The target, a NIPSNAP family protein from the Terrabacteria group: MVYLVDSILVDPADASRYLELLETIYVPGAAKRGLTLVACWHTPEDLGEDVTVTAIWSFSDFAEWNEIRRKAVLDPAWHEWVEQATPLRKGGTRRFYYPASFSPLR

The starting nanobody: QVQLVESGGGLVQAGGSLRLSCAASGFTAGGPSDYWYRQAPGKEREWVAAILSVLIITEYADSVKGRFTISRDNAKNTVYLQMNSLKPEDTAVYYCYVDSNHFYWGQGTQVTVSA

Folding the sequences together gives this model.
């Protein structure tokens, strides 16, 4: 099992909109492509700092990841997500993880 | 410090060719995927081509299949878009986008195809 962690910075004023786009466009499309949502969290909006939106996904191996990406590229909804969501991002990272043997999620 | 810089745009007659470059600096863009998008005046930005580098898979929008070729030179940290048989409807600002370990847009390069 491979886990993918996206951590995205947005202005507090844009956080609700970014989460709405994620919920309505990205999440349904990702499920259709075989990308499993594990968790999606965000930092508090009222701390006077940028909000971090963290989405955690899983898939079986990197061969599956490449097929998920290929399906995304061919899906008009994924391109709509890119166009609507990316102007709200101030920064972000994407990292892949393998679970440690003691992790509850393996 | 982190940048994607497009280059190679310009004015060309219909039927001509251009090669666009997208050079990454301040990070390794040798992650798995790079994309070209374009935006014509008064229109929404649209996807053109993608290269999915783990399996060297390329995909194209229907409107450019057979005319455009995306490629990558990992040693130069650069993605290319070879555009052949250009048409006036290919006139647009062309943007590169990366979603490997970082998420960045370039600033764009203008391509103008005259009839």
């Amino acid at each position: 099992m491979v886990y993918l962690v996206d951590s995205i910075l947005v202005d507090p004023a844009d956080a609700s909109r970014y989460l709405e786009l994620l919920e309505t466009i990205y999440v349904p499309g990702a499920a259709k492509r075989g990308l499993t949502l594990v968790a999606c969290w965000h930092t508090p909006e009222d701390l006077g700092e940028d909000v971090t939106v963290t989405a955690i996904w899983s898939f079986s191996d990197f061969a599956e990841w490449n097929e998920i990406r290929r399906k995304a590229v061919l899906d008009p909804a994924w391109h709509e997500w890119v166009e609507q969501a990316t102007p709200l991002r101030k920064g972000g990272t994407r990292r892949f993880y393998y679970p440690a043997s003691f992790s509850p999620l393996r | 410090q982190v940048q994607l810089v497009e280059s190679g745009g310009g004015l060309v007659q219909a039927g001509g060719s251009l090669r666009l470059s997208c050079a990454a600096s301040g990070f390794t863009a040798g992650g798995p995927s790079d994309y070209w998008y374009r935006q014509a005046p008064g229109k929404e930005r649209e996807w053109v081509a993608a290269i999915l580098s783990v399996l060297i898979i390329t995909e194209y929008a229907d409107s450019v299949k057979g005319r455009f070729t995306i490629s990558r030179d990992n040693a130069k940290n650069t993605v290319y878009l070879q555009m052949n048989s250009l048409k006036p409807e290919d006139t647009a600002v062309y943007y590169c986008y990366v979603d490997s370990n970082h998420f960045y847009w370039g600033q764009g390069t203008q391509v103008t195809v005259s009839a």

The site combines the target's helical surface from N66 to T86, loop residue R89, and strand residues I8 and G91 to R94. Numbering runs sequentially along each chain, not by an antibody scheme.

All structures and binding effects here are computed predictions, not measurements. Each round mutates the parent, the best design so far, which stays unless a replacement is named.

## Round 1

Problem: Binder S33 hydrogen-bonds to target R69, Y97 to target R89, and F103 lies against the target's strands. Would S33A, Y97I and F103P make a poorer binder?

Solution: Yes, a far poorer one in prediction. No reliable pose emerges, so contacts cannot explain why.

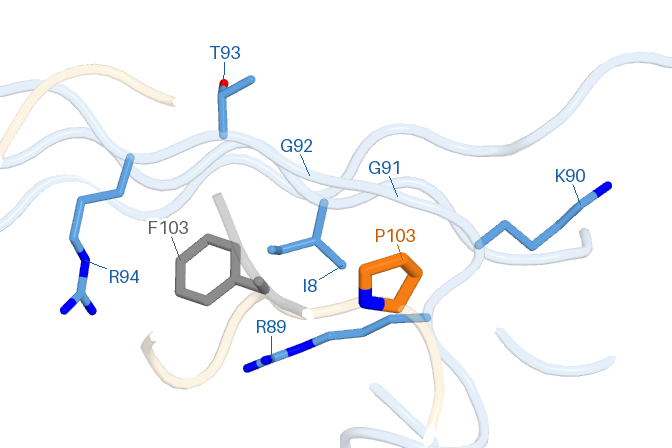
F103P overlaid on the parent's pose near target I8 and R94, with the old side chain gray, the new orange and target residues blue. In every panel, a dashed line is a polar contact in that particular model; some don't hold up in repeat predictions, and the text doesn't count them.

## Round 2

Problem: Binder V54 touches target N66, D99 pairs with target R69, and F103 covers the strands. Would V54A, D99S and F103K strengthen the grip?

Solution: No, the predicted grip weakens. The salt bridge disappears and K103 sits beside target R89, where like charges probably repel.

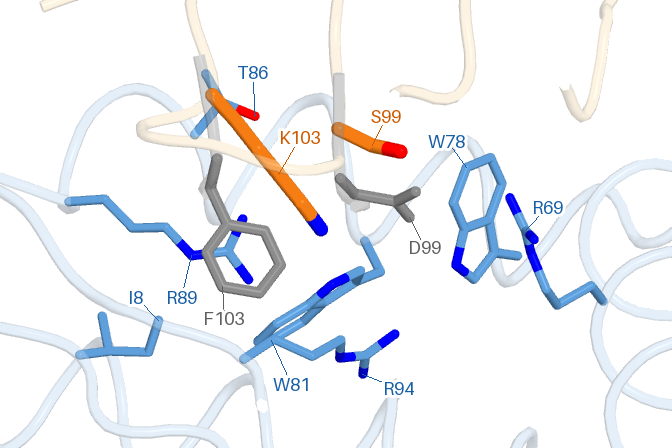
F103K and D99S near target R69 and R89.

## Round 3

Problem: Binder G31 has no steady contact, H102 grazes target G92 and T93, and F103 covers the strands. Is the G31D, H102V, F103G variant predicted to bind more strongly?

Solution: Yes, much more strongly in the model, and it becomes the parent. V102 nestles against target R89 and G91, with a backbone hydrogen bond to R89, while D31 and G103 make only glancing contact. Removing the ring may let CDR3 settle better.

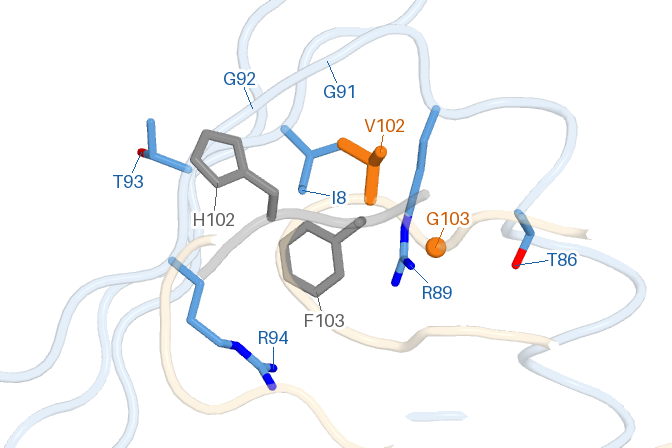
F103G and H102V near target R89 and G91.

## Round 4

Problem: Binder A50 touches target V73, Y97 meets target V82 and T86, and V102 meets target R89. Suppose A50M, Y97H and V102E are present. Is this a poorer binder?

Solution: Yes, it is predicted to be far poorer. Without a dependable pose, the cause remains unclear.

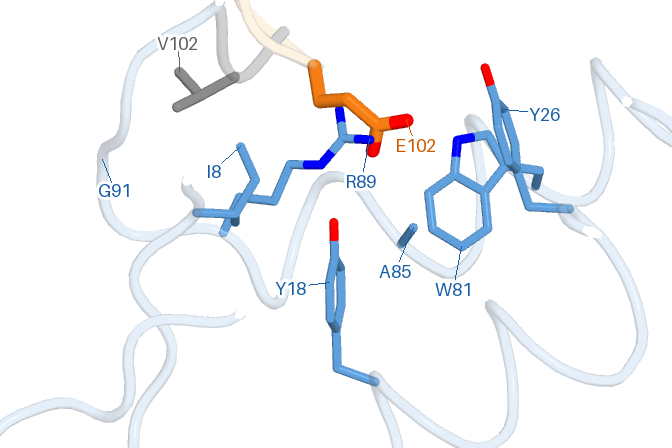
V102E overlaid on the parent's pose near target R89 and G91.

## Round 5

Problem: Binder D31 grazes target W65, while Y97 touches target V82 and hydrogen-bonds to T86. Would D31W and Y97I tighten the grip?

Solution: No, the modelled grip weakens greatly. W31 reaches target F62 and F96, but I97 loses V82 and the hydrogen bond, perhaps outweighing that gain.

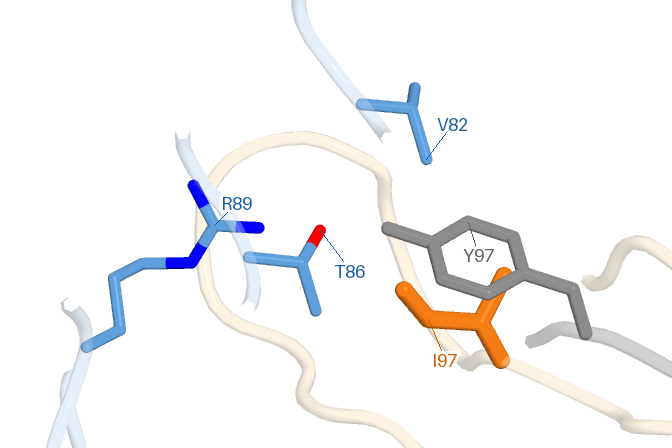
Y97I near target V82 and T86.

## Round 6

Problem: Binder D34 has no steady partner, and N101 hydrogen-bonds to the backbone of target G92. Is the D34T, N101A variant predicted to bind more strongly?

Solution: Yes, predicted binding improves, and both mutations carry forward. A101 rests against target G92, T93 and R94, suggesting that a small side chain suits this strand. T34 stays out of contact but could help indirectly.

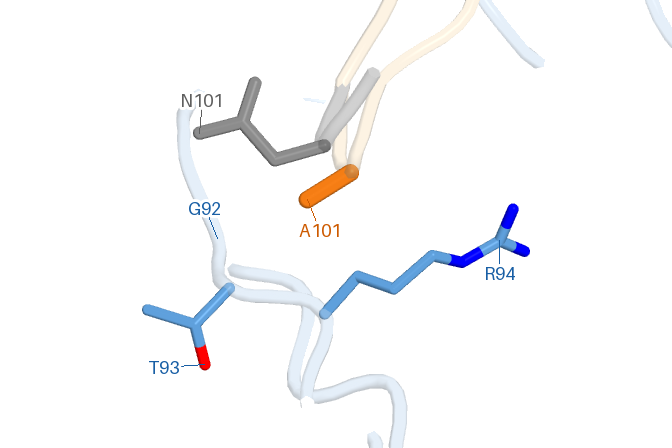
N101A beside target G92, T93 and R94.

## Round 7

Problem: Binder S33 hydrogen-bonds to target R69, while V54 and L55 brush target N66. With S33D, V54G and L55T, would the binder be poorer?

Solution: No, it is predicted to be better and becomes the parent. D33 forms a salt bridge with R69, T55 settles on N66, and G54 has no steady contact. The charge pairing plausibly helps, though its share is not isolated.

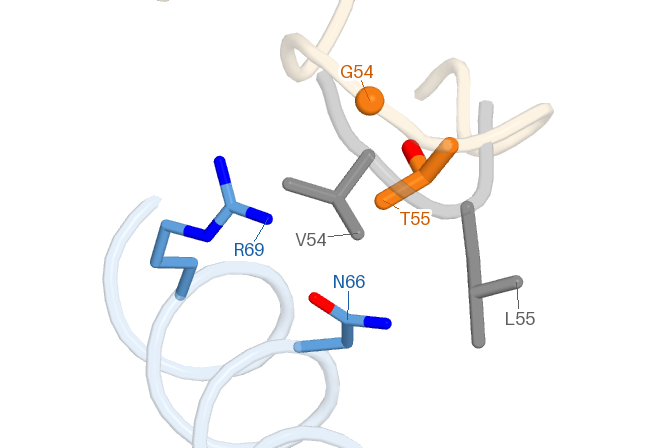
L55T and V54G near target N66 and R69.

## Round 8

Problem: Binder T55 touches target N66, Y97 bonds to target T86, and D99 now grazes target W78. Would T55S, Y97I and D99Y strengthen the grip?

Solution: No, predicted binding falls sharply. Y99 hydrogen-bonds to target W81 and R89, but S55 and I97 hardly reach the target, which may cost more.

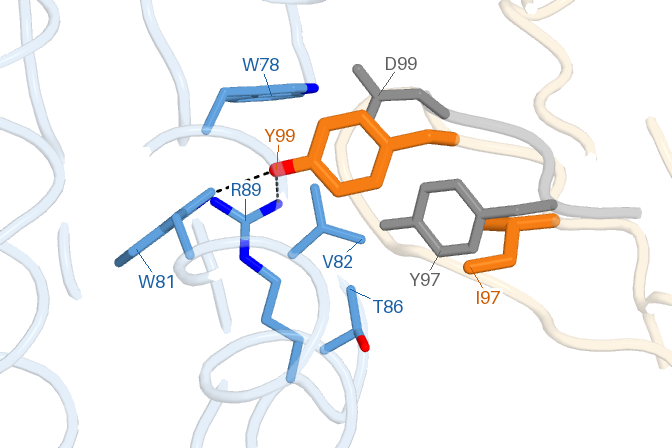
D99Y and Y97I near target W78, T86 and R89.

## Round 9

Problem: Binder D99 and G103 skim target W78 and T86 respectively, and V102 touches target R89 and G91. Is the D99L, V102I, G103T variant predicted to bind more strongly?

Solution: No, far more weakly in the model. L99 and T103 gain packing, but I102 loses R89. The added bulk may displace the loop.

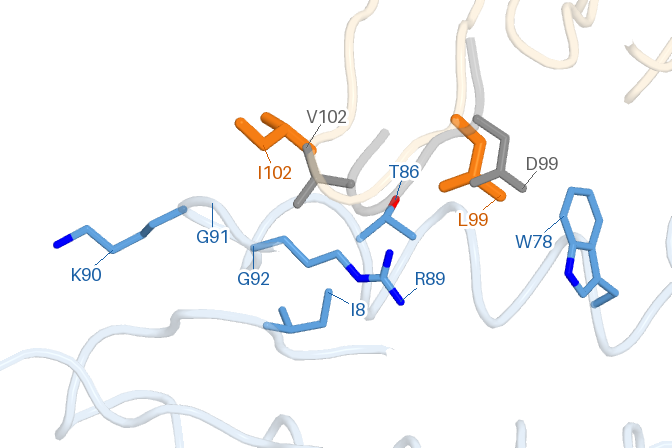
V102I and D99L near target W78, R89 and G91.

## Round 10

Problem: Binder D33 pairs with target R69, and Y97 hydrogen-bonds to target T86. Suppose D33Y and Y97F are present. Does the binder become poorer?

Solution: Yes, predicted binding drops. Both rings touch the target, but the original polar links vanish. Binder D99 picks up the R69 salt bridge, apparently without fully compensating.

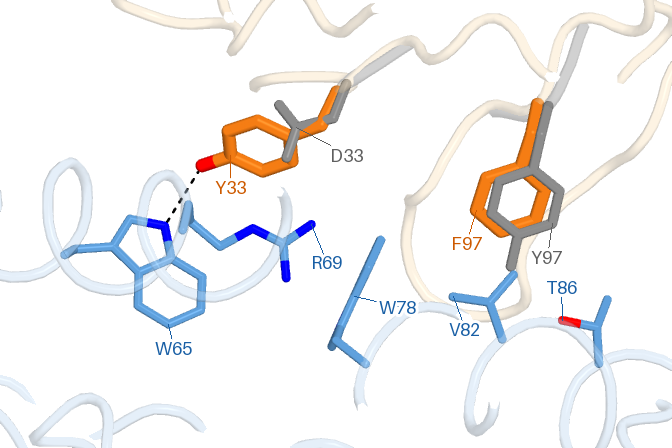
Y97F and D33Y near target R69, V82 and T86.

## Round 11

Problem: Binder L52 lies against target R69 and R70, S53 makes a backbone hydrogen bond to R69, and Y97 holds target T86. Would L52P, S53T and Y97I tighten the grip?

Solution: No, the predicted grip is much weaker, with no trustworthy pose to explain it. Proline might distort CDR2.

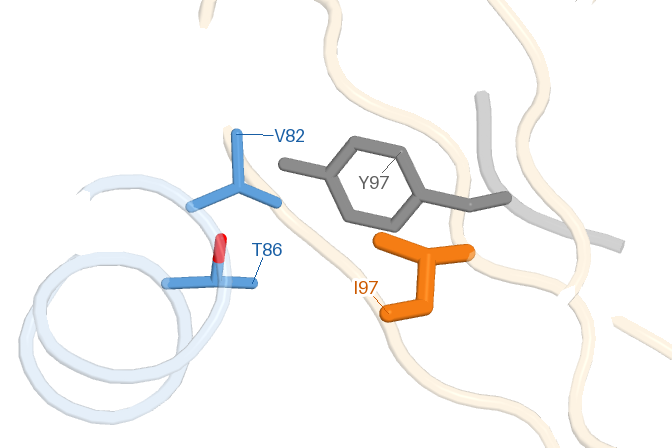
Y97I beside target V82 and T86.

## Round 12

Problem: Binder Y35 touches target V73 and W78, while V102 touches target R89 and G91. Is the Y35W, V102Q variant predicted to bind more strongly?

Solution: No, computed binding is weaker. Both positions keep their partners, and Q102 even bonds to the R89 backbone. Binder W105 loses target E83, but the contacts offer no clear explanation.

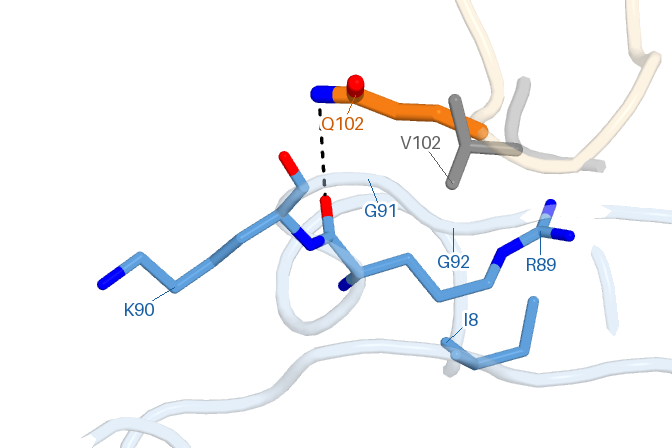
V102Q near target R89, K90 and G91.

## Round 13

Problem: Binder Y97 holds target T86, A101 lies on the strand, and G103 skims T86. Would Y97E, A101D and G103L make a poorer binder?

Solution: Yes, a far poorer one in prediction. L103 reaches target V82, but E97 and D101 scarcely make contact. Carboxylates, being costly to bury, may suit these positions badly.

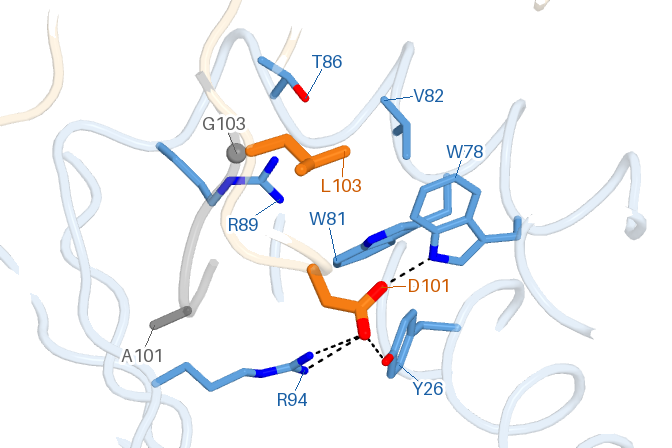
A101D and G103L near target V82 and R94, with the parent overlaid on the new pose.

## Round 14

Problem: Binder L52 and S53 meet target R69, and A101 meets the strand. Would L52R, S53N and A101I strengthen the grip?

Solution: No, the modelled grip weakens greatly. I101 keeps the strand contacts, but R52 puts positive charge beside R69. Repulsion may explain why neighbouring CDR2 contacts slip.

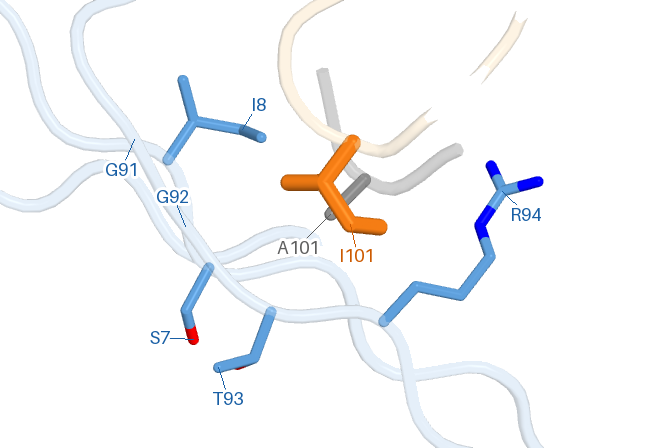
A101I near target G92, T93 and R94.

## Round 15

Problem: Binder T34 and I56 lack steady contacts, while I57 touches target N66 and R70. Is the T34S, I56G, I57V variant predicted to bind more strongly?

Solution: No, predicted binding is comparable, and the parent stays. V57 keeps R70, suggesting that this position's N66 contact is dispensable.

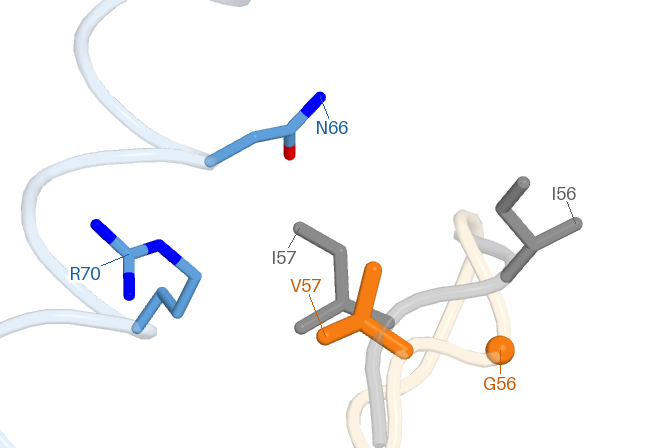
I57V and I56G near target N66 and R70.

## Round 16

Problem: Binder D33 pairs with target R69, and D99 brushes target W78. Suppose D33W and D99E are present. Is the binder poorer?

Solution: Yes, it is predicted to be poorer, despite new salt bridges from binder E99 to target R89 and binder D31 to R69. W33 covers target R69, R70 and V73, possibly crowding out binder L52 and S53, which lose contacts.

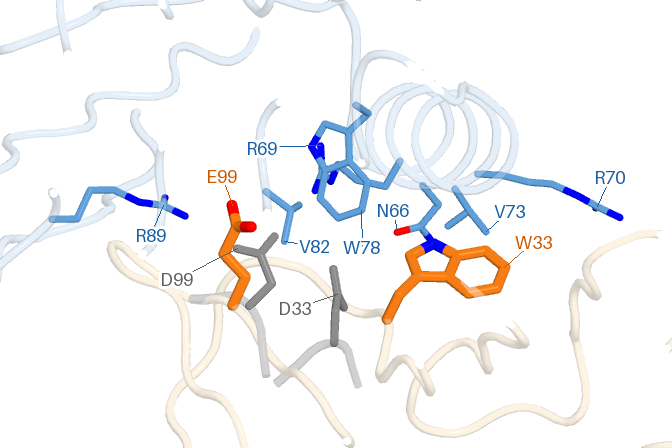
D33W and D99E near target R69, R70 and R89.

## Round 17

Problem: Binder S53 bonds to target R69, T55 touches target N66, and A101 meets the strand. Would S53D, T55Q and A101W tighten the grip?

Solution: No, predicted binding falls steeply. Q55 bonds to N66 and W101 reaches target D6 and I8, but binder positions 53 and 97 lose their hydrogen bonds. The large ring may shift the whole binder.

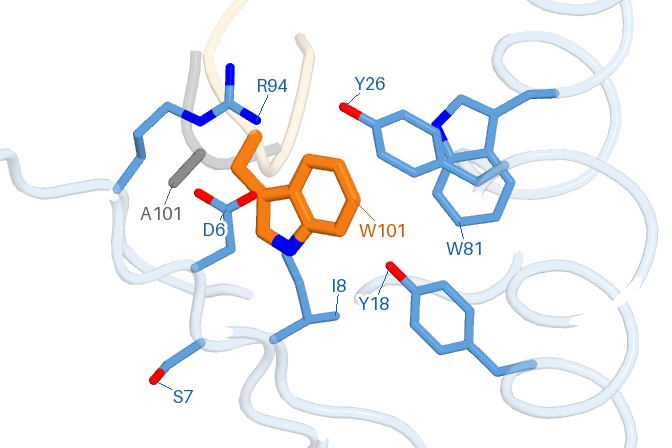
A101W near target D6, I8 and R94.

## Round 18

Problem: Binder E59 forms a salt bridge with target R70, and Y97 bonds to target T86. Is the E59F, Y97K variant predicted to bind more strongly?

Solution: No, far more weakly in the model. F59 preserves the packing and K97 touches target V82, but both polar links disappear, a likely cause.

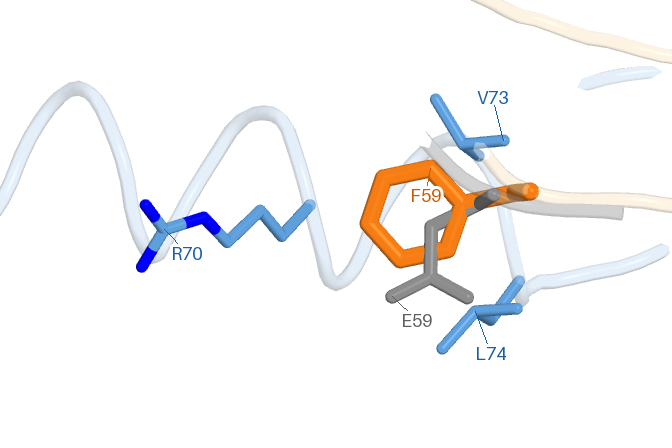
E59F near target R70, V73 and L74.

## What this target wants

The best design comes from round 7 and carries G31D, S33D, D34T, V54G, L55T, N101A, H102V and F103G.

Its sequence: QVQLVESGGGLVQAGGSLRLSCAASGFTAGDPDTYWYRQAPGKEREWVAAILSGTIITEYADSVKGRFTISRDNAKNTVYLQMNSLKPEDTAVYYCYVDSAVGYWGQGTQVTVSA

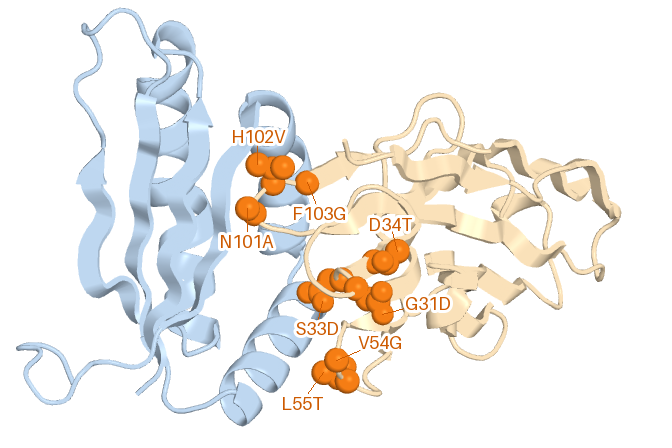
The final complex, with the target pale blue, the binder pale orange and mutated side chains as orange spheres.

The predictions favor acidic side chains facing the target's helical arginines: binder D33 opposite R69 and binder E59 opposite R70. Binder L52, S53 and T55 fill in nearby, while aromatic Y35 and W47 cover the hydrophobic patch around target V73. Framework residues Y37, R45 and W105 engage target H79, V82 and E83, though none is varied here.

In CDR3, the predictions favor Y97, which offers both packing and a hydrogen bond to target T86. Every variant replacing it fares worse, although always alongside other mutations. Compact A101, V102 and G103 appear to suit the surface around target R89 and the adjoining strand.

The predictions argue against positive charge beside target R69 or R89, and against extra bulk at binder positions 33 and 101 to 103. Larger side chains often gain contacts locally while the rest of the interface loses them.